# A nanobody against a lipocalin-like protein from Zhouia amylolytica

A phenylalanine on a target strand lies against both CDR1 and CDR2 of the starting nanobody, with acidic residues nearby. The target is a lipocalin-like domain-containing protein from Zhouia amylolytica. All structures and outcomes here come from computation, with no experimental measurement.

Target sequence: MKLYKIMILLLTMSTMIGCENDDSDDTISGTYQGTFTVTDPEGQTFTEDVTVIFSGNQYSSSLRGSGSYIQKSKTMIFSDKNIWTAEFDWGLILNGVYAYEFGKNSLRLTKGNGEQFPTYQYDLVKSE

Starting nanobody: QVQLQESGGGLVQAGGSLRLSCAASGSDFRILITGWYRQAPGKQRELLASIGLFDRTSYADSVKDRFTISRDNAKNTVYLQINSLKPEDTAVYYCNSLIVEKGRPAEDYWGQGTQVTVSS

In silico complex, binder last:
């Protein structure tokens, strides 16, 4: 039983709990609705309505993209599981690494900085 | 309901040109990207050209010096100009558009295809 105490202490000291969903304000679940905006380096914009559903470690977008995601402290990583047969602007698919800003009922996802490539941004509000 | 219709195919001699059209019809829709594809008998469908947001275009290496994609937003029509045609270009040509309709998820729409036949 002393080995369990030492192993428990080592596990608790290396705790991954604080790196996962350690705060209820950081937990993303449910249906989020809002806008998807593409801004090119010249400042032209395209905006469309979007719904993104989060359930466990899974996500689904009404525009394109569905699969699993990983939430880190400042980024979310979306892994789209679909096979696409066309070479499109891949930024239109919710896939890859996004910076996020998570509020009480809001979520902003941003990819790109608008310098050489467009910025792809989701501005979402949790709905029921 | 949105529909895509290709036109402009036909029989042409080698070295000739055709202009293919992909017309979208319906109400309350927006086109995000349109791609032109072709498929010859016994071969896989291949992407030739696409036009997306802000008129950004992309071309397969095999056709980029002969084919030009463009669009007329007033007519909801995407064009593929195909020049210097060779017998190897003989195929059914298809358009695909990623379309957003009010109240629905974005969805890919395919036209029925238009035959291009290049005689030597």
């Amino acid at each position: 039983m002393k080995l369990y105490k030492i192993m428990i202490l080592l596990l608790t000291m290396s705790t991954m709990i604080g790196c996962e969903n350690d705060d209820s304000d950081d937990t993303i679940s449910g249906t989020y609705q809002g806008t998807f905006t593409v801004t090119d380096p010249e400042g032209q914009t395209f905006t469309e309505d979007v719904t993104v559903i989060f359930s466990g470690n899974q996500y689904s977008s009404s525009l394109r993209g569905s699969g699993s995601y990983i939430q880190k402290s400042k980024t979310m990583i979306f892994s789209d599981k679909n096979i696409w047969t066309a070479e499109f602007d891949w930024g239109l698919i919710l896939n890859g690494v996004y910076a996020y800003e998570f509020g009480k009922n809001s979520l902003r996802l941003t990819k790109g900085n608008g310098e050489q490539f467009p910025t792809y941004q989701y501005d979402l509000v949790k709905s029921e | 309901q949105v529909q895509l219709q290709e036109s402009g195919g036909g029989l042409v001699q080698a070295g000739g040109s055709l202009r293919l059209s992909c017309a979208a019809s319906g109400s309350d829709f927006r086109i995000l990207i349109t791609g032109w594809y072709r498929q010859a008998p016994g071969k896989q469908r291949e992407l030739l050209a696409s036009i997306g947001l802000f008129d950004r275009t992309s071309y397969a290496d095999s056709v980029k010096d002969r084919f030009t994609i463009s669009r007329d937003n007033a007519k909801n029509t995407v064009y593929l100009q195909i020049n210097s045609l060779k017998p190897e270009d003989t195929a059914v040509y298809y358009c695909n558009s990623l379309i957003v309709e009010k109240g629905r998820p974005a969805e890919d729409y395919w036209g029925q295809g238009t035959q291009v036949t290049v005689s030597s």

Numbering is sequential along each chain, without an antibody scheme. Every mutant is made from, and compared with, the parent sequence, meaning the best nanobody so far.

## CDR1 and the target's F88 loop

Problem: What does I to D at position 33, in CDR1, do?

Solution: Predicted binding is improved. I33 rests against target F88 and L92, while D33 keeps the F88 contact and hydrogen bonds to the backbone of target D89. The pose shifts: binder Y37 bonds to the target's E87 backbone, binder L32 reaches target L92, and binder R30 loses its salt bridge with target E48. The new hydrogen bonds may outweigh the losses. D33 joins the parent sequence.

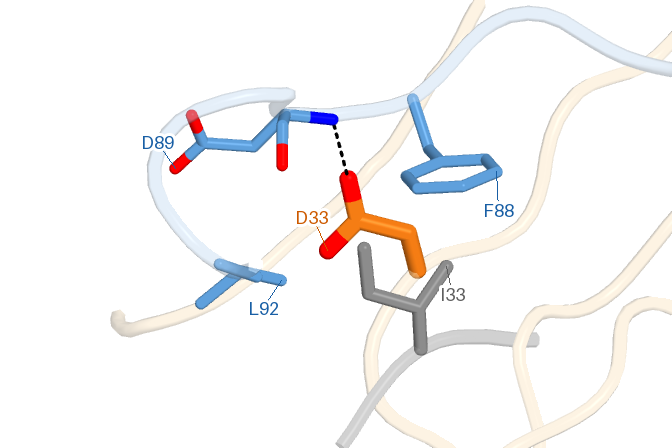
I to D at position 33 beside target F88, D89 and L92, with the old side chain gray, the new one orange and the target blue. Here and below, any dashes link polar atoms that lie close in one sampled model; some don't hold up in repeat predictions, and the text doesn't count them.

## CDR2 and CDR3 at the target's loops

Problem: How does R to V at position 56, in CDR2, fare?

Solution: The mutant ranks far worse. R56 lies against target P118, whereas the valine mutant cannot be placed reliably on the target. Valine may be too short to reach the proline, and it removes a positive charge near an acidic surface.

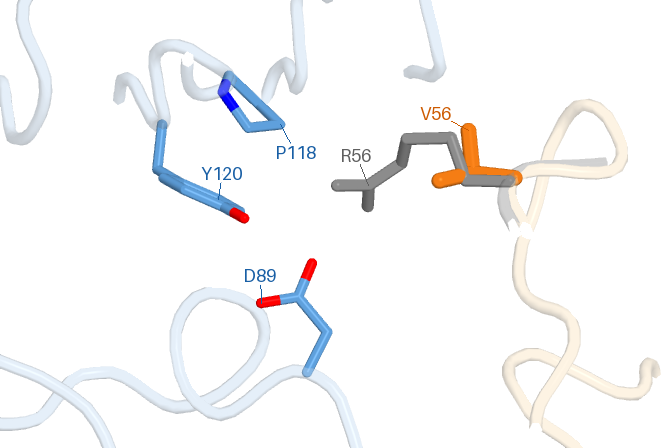
R to V at position 56, overlaid on the parent's pose, with target D89, P118 and Y120.

Problem: What follows from P to Y at position 105, in CDR3?

Solution: Predicted binding is sharply reduced. P105 only grazes target S62 and L63, and the mutant has no dependable binding mode. Such light contacts do not explain the loss, though a large ring might crowd the loop.

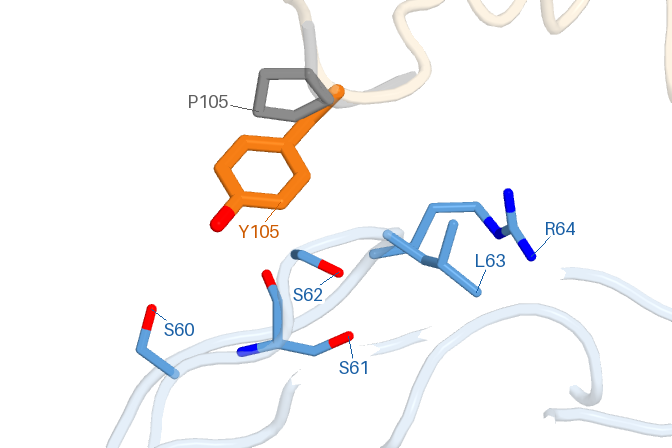
P to Y at position 105, overlaid on the parent's pose, with target S60 through R64.

## The strand patch and the surrounding contacts

Problem: What happens with F to V at position 54, in CDR2, plus L to I at position 98, in CDR3?

Solution: The pair is predicted to be very harmful. F54 spreads across target V38, D40, Q44, T45 and F46, and L98 touches target F88. The mutant's placement is uncertain. Both replacements branch close to the backbone and may fit poorly, but their effects cannot be separated.

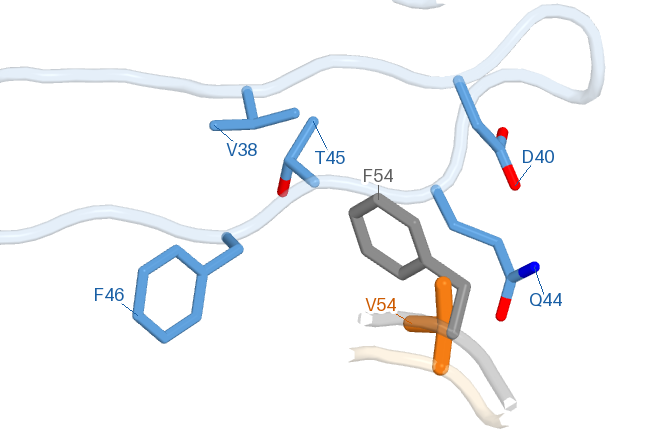
F to V at position 54, overlaid on the parent's pose, with target V38, D40 and Q44 through F46.

Problem: What about F to I at position 54 alone?

Solution: This mutant is predicted to bind far more weakly, and its pose is unreliable. Isoleucine is hydrophobic but lacks the flat face that phenylalanine lays on the target strands, which suggests that shape matters here.

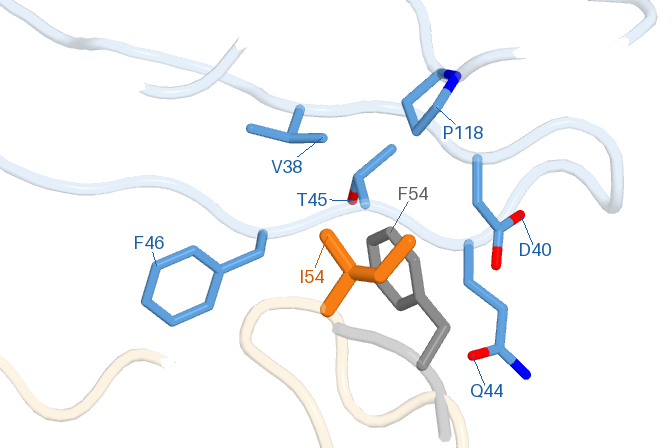
F to I at position 54, with target V38, D40, Q44 through F46 and P118.

Problem: How does CDR3 respond to L to I at position 98 with D to F at position 108?

Solution: The mutations are predicted to destabilize the complex greatly. In the parent sequence, L98 meets target F88 and D108 hydrogen bonds to target T85. No trustworthy pose emerges for the mutant. Phenylalanine cannot make that bond and isoleucine reshapes the nonpolar contact, so either could be responsible.

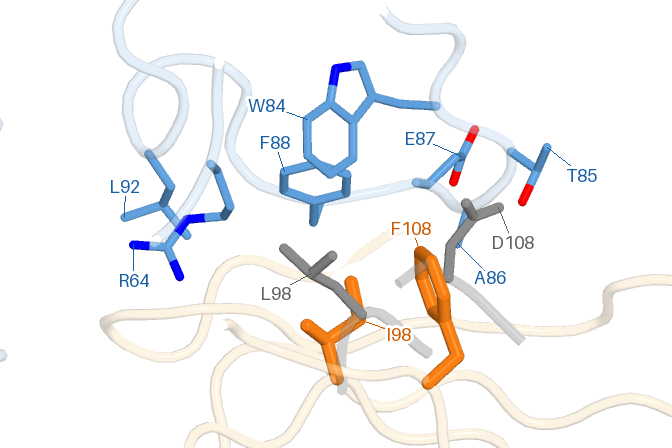
L to I at position 98 and D to F at position 108, with target R64, W84 through F88 and L92.

Problem: What is the effect of F to M at position 54?

Solution: It ranks far worse, with no convincing placement. Methionine is long and nonpolar, but its flexible chain probably covers the patch around target V38 and F46 less well than a rigid ring.

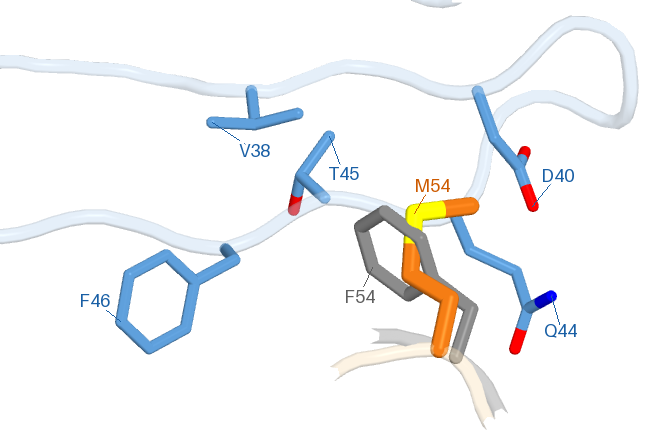
F to M at position 54, overlaid on the parent's pose, with target V38, D40 and Q44 through F46.

Problem: What comes of F to L at position 54 with V to T at position 100, in CDR3?

Solution: Predicted binding is greatly reduced, and the pose is in doubt. Leucine removes the ring from the strand patch, while threonine adds a hydroxyl where V100 brushes target E48 and R64. The single mutants at position 54 make the lost ring the likelier cause, though this pair does not isolate it.

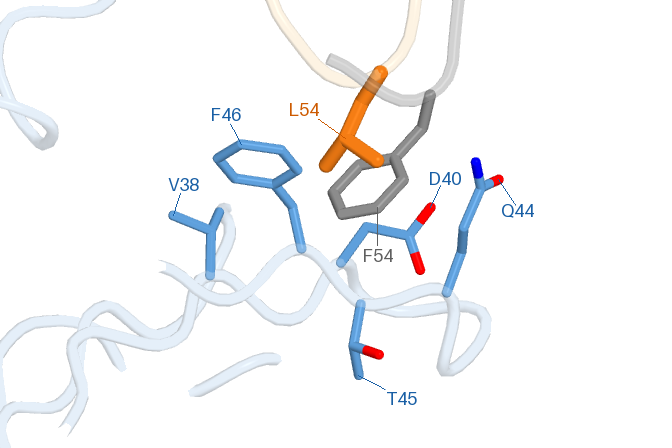
F to L at position 54, with target V38, D40 and Q44 through F46.

Problem: How do F to R at position 54 and D to E at position 108 fare together?

Solution: The mutant is predicted to bind much more weakly. Arginine could in principle pair with target D40, but no reliable pose supports that. It puts a charge against nonpolar target V38 and F46, while glutamate lengthens the side chain that bonds to target T85. Both may contribute.

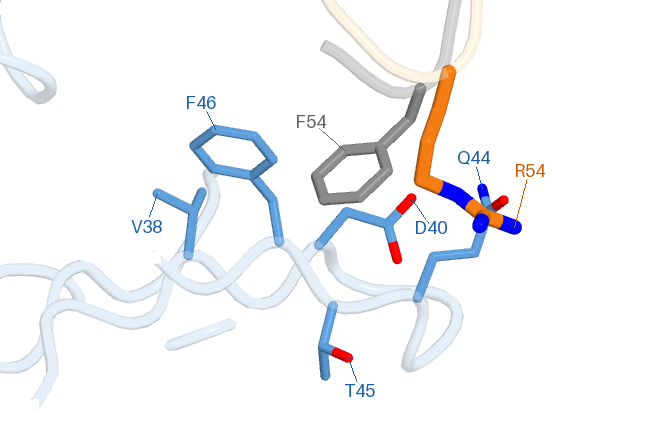
F to R at position 54, overlaid on the parent's pose, with target V38, D40 and Q44 through F46.

Problem: What if L to V at position 32, in CDR1, accompanies F to I at position 54?

Solution: The combination ranks far worse and has no settled pose. L32 touches target F46 and L92, so both mutations shrink side chains around F46. The isoleucine is already predicted to be very harmful alone, leaving the valine's share unknown.

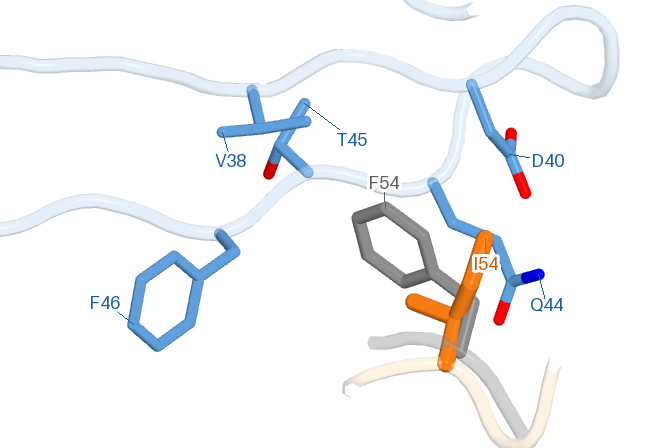
F to I at position 54, overlaid on the parent's pose, with target V38, D40 and Q44 through F46.

## The CDRs among the target's charged residues

Problem: What results from D to Q at position 33 with E to D at position 107, in CDR3?

Solution: Predicted binding is greatly improved. Q33 keeps the contact with target F88 and the bond to the D89 backbone, and being neutral may suit this acidic loop better. E107 has no consistent partner, whereas D107 forms a salt bridge with target R64. Binder R30 regains target E48 and binder L98 reaches target L92, although binder D108 loses its bond to target T85. Neither mutation can take sole credit, and both enter the parent sequence.

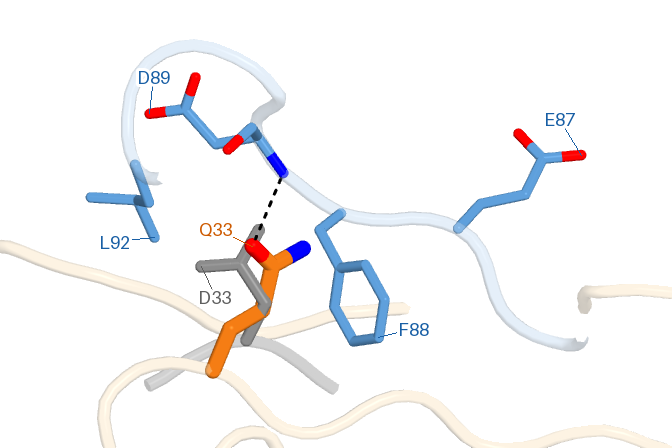
D to Q at position 33, with target E87, F88, D89 and L92.

Problem: What does F to Y at position 54 do?

Solution: It is predicted to destabilize the complex severely, leaving the pose uncertain. Tyrosine keeps the ring that covers the strand patch, so aromatic character alone seems insufficient. Its hydroxyl may lack room or a hydrogen-bonding partner.

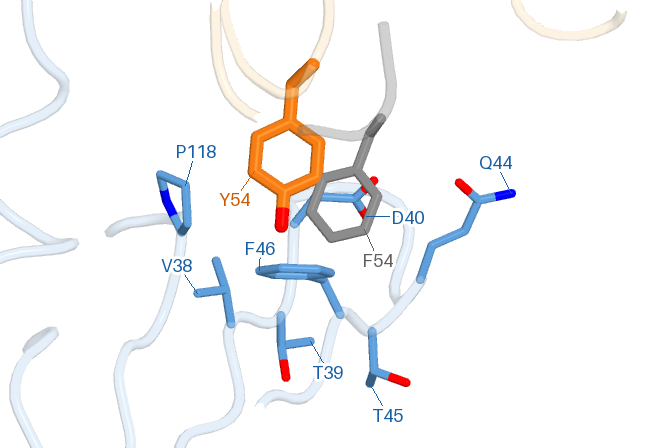
F to Y at position 54, with target V38 through D40, Q44 through F46 and P118.

Problem: How does CDR1 respond to R to D at position 30 with L to V at position 32?

Solution: The pair is predicted to be strongly harmful. R30 leans on target F46 and pairs with E48, while D30 holds no lasting contact and may be repelled by that glutamate. V32 loses the leucine's contact with F46 and only skims target R64 and L92. Binder A106 also loses its backbone bond to target S62. New salt bridges from binder R56 to target D40 and E42 apparently do not compensate.

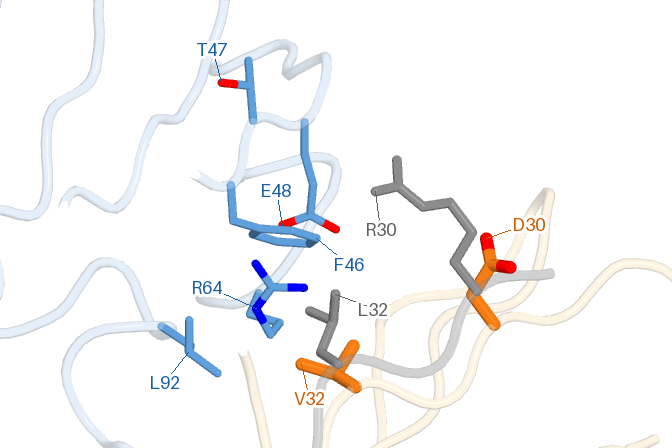
R to D at position 30 and L to V at position 32, with target F46, T47, E48, R64 and L92.

Problem: What about R to K at position 30 with P to I at position 105?

Solution: This mutant is predicted to bind more tightly. K30 preserves the salt bridge with target E48 but gives up the contact with F46. I105 has no steady partner, where proline grazed target S62. These contacts do not explain the gain or show which mutation supplies it. Both pass into the parent sequence.

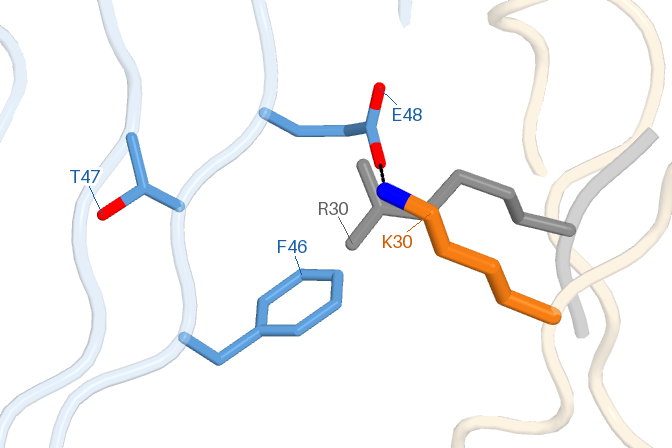
R to K at position 30, with target F46, T47 and E48.

Problem: What is the effect of D to G at position 107?

Solution: The mutant ranks worse. In this parent sequence D107 no longer holds a steady target contact. G107 lightly touches target R64, and binder A106 gains a backbone hydrogen bond to it, so the contacts do not explain the decline. Glycine may loosen CDR3 or remove a useful negative charge near the arginine.

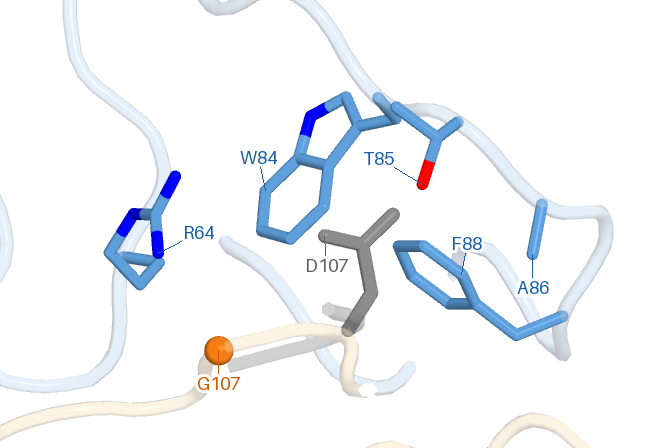
D to G at position 107, with target R64, W84, T85, A86 and F88.

## The whole interface

The best design carries K30, Q33, I105 and D107. It ranks far better than the starting nanobody, and its interface is predicted with confidence.

Final nanobody: QVQLQESGGGLVQAGGSLRLSCAASGSDFKILQTGWYRQAPGKQRELLASIGLFDRTSYADSVKDRFTISRDNAKNTVYLQINSLKPEDTAVYYCNSLIVEKGRIADDYWGQGTQVTVSS

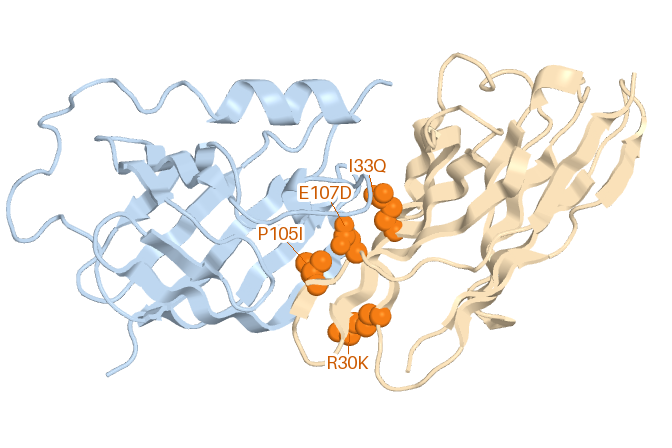
The final complex, with the target pale blue, the binder pale orange and the side chains that differ from the start as orange spheres.

On the target's strands, the predictions favor binder F54 over the patch around V38 and F46, with binder L32 and L53 adding nonpolar contacts. They also favor a positive residue at position 30 facing target E48, and arginine at position 56 beside target P118.

At the target's F88 loop, the predictions favor a polar residue at position 33 that bonds to the D89 backbone, with glutamine in the best design. Binder L98 covers target F88 and L92, while framework Y37 and W110 hydrogen bond to the target's E87 backbone and T85. In CDR3, aspartate is preferred to glycine at position 107, and isoleucine is accommodated at position 105.

The predictions argue against replacing F54, even with tyrosine, and against valine at position 56 or tyrosine at position 105. Aspartate at position 30, valine at 32, isoleucine at 98, threonine at 100 and replacements for D108 also merit caution, though they appear only in paired mutations.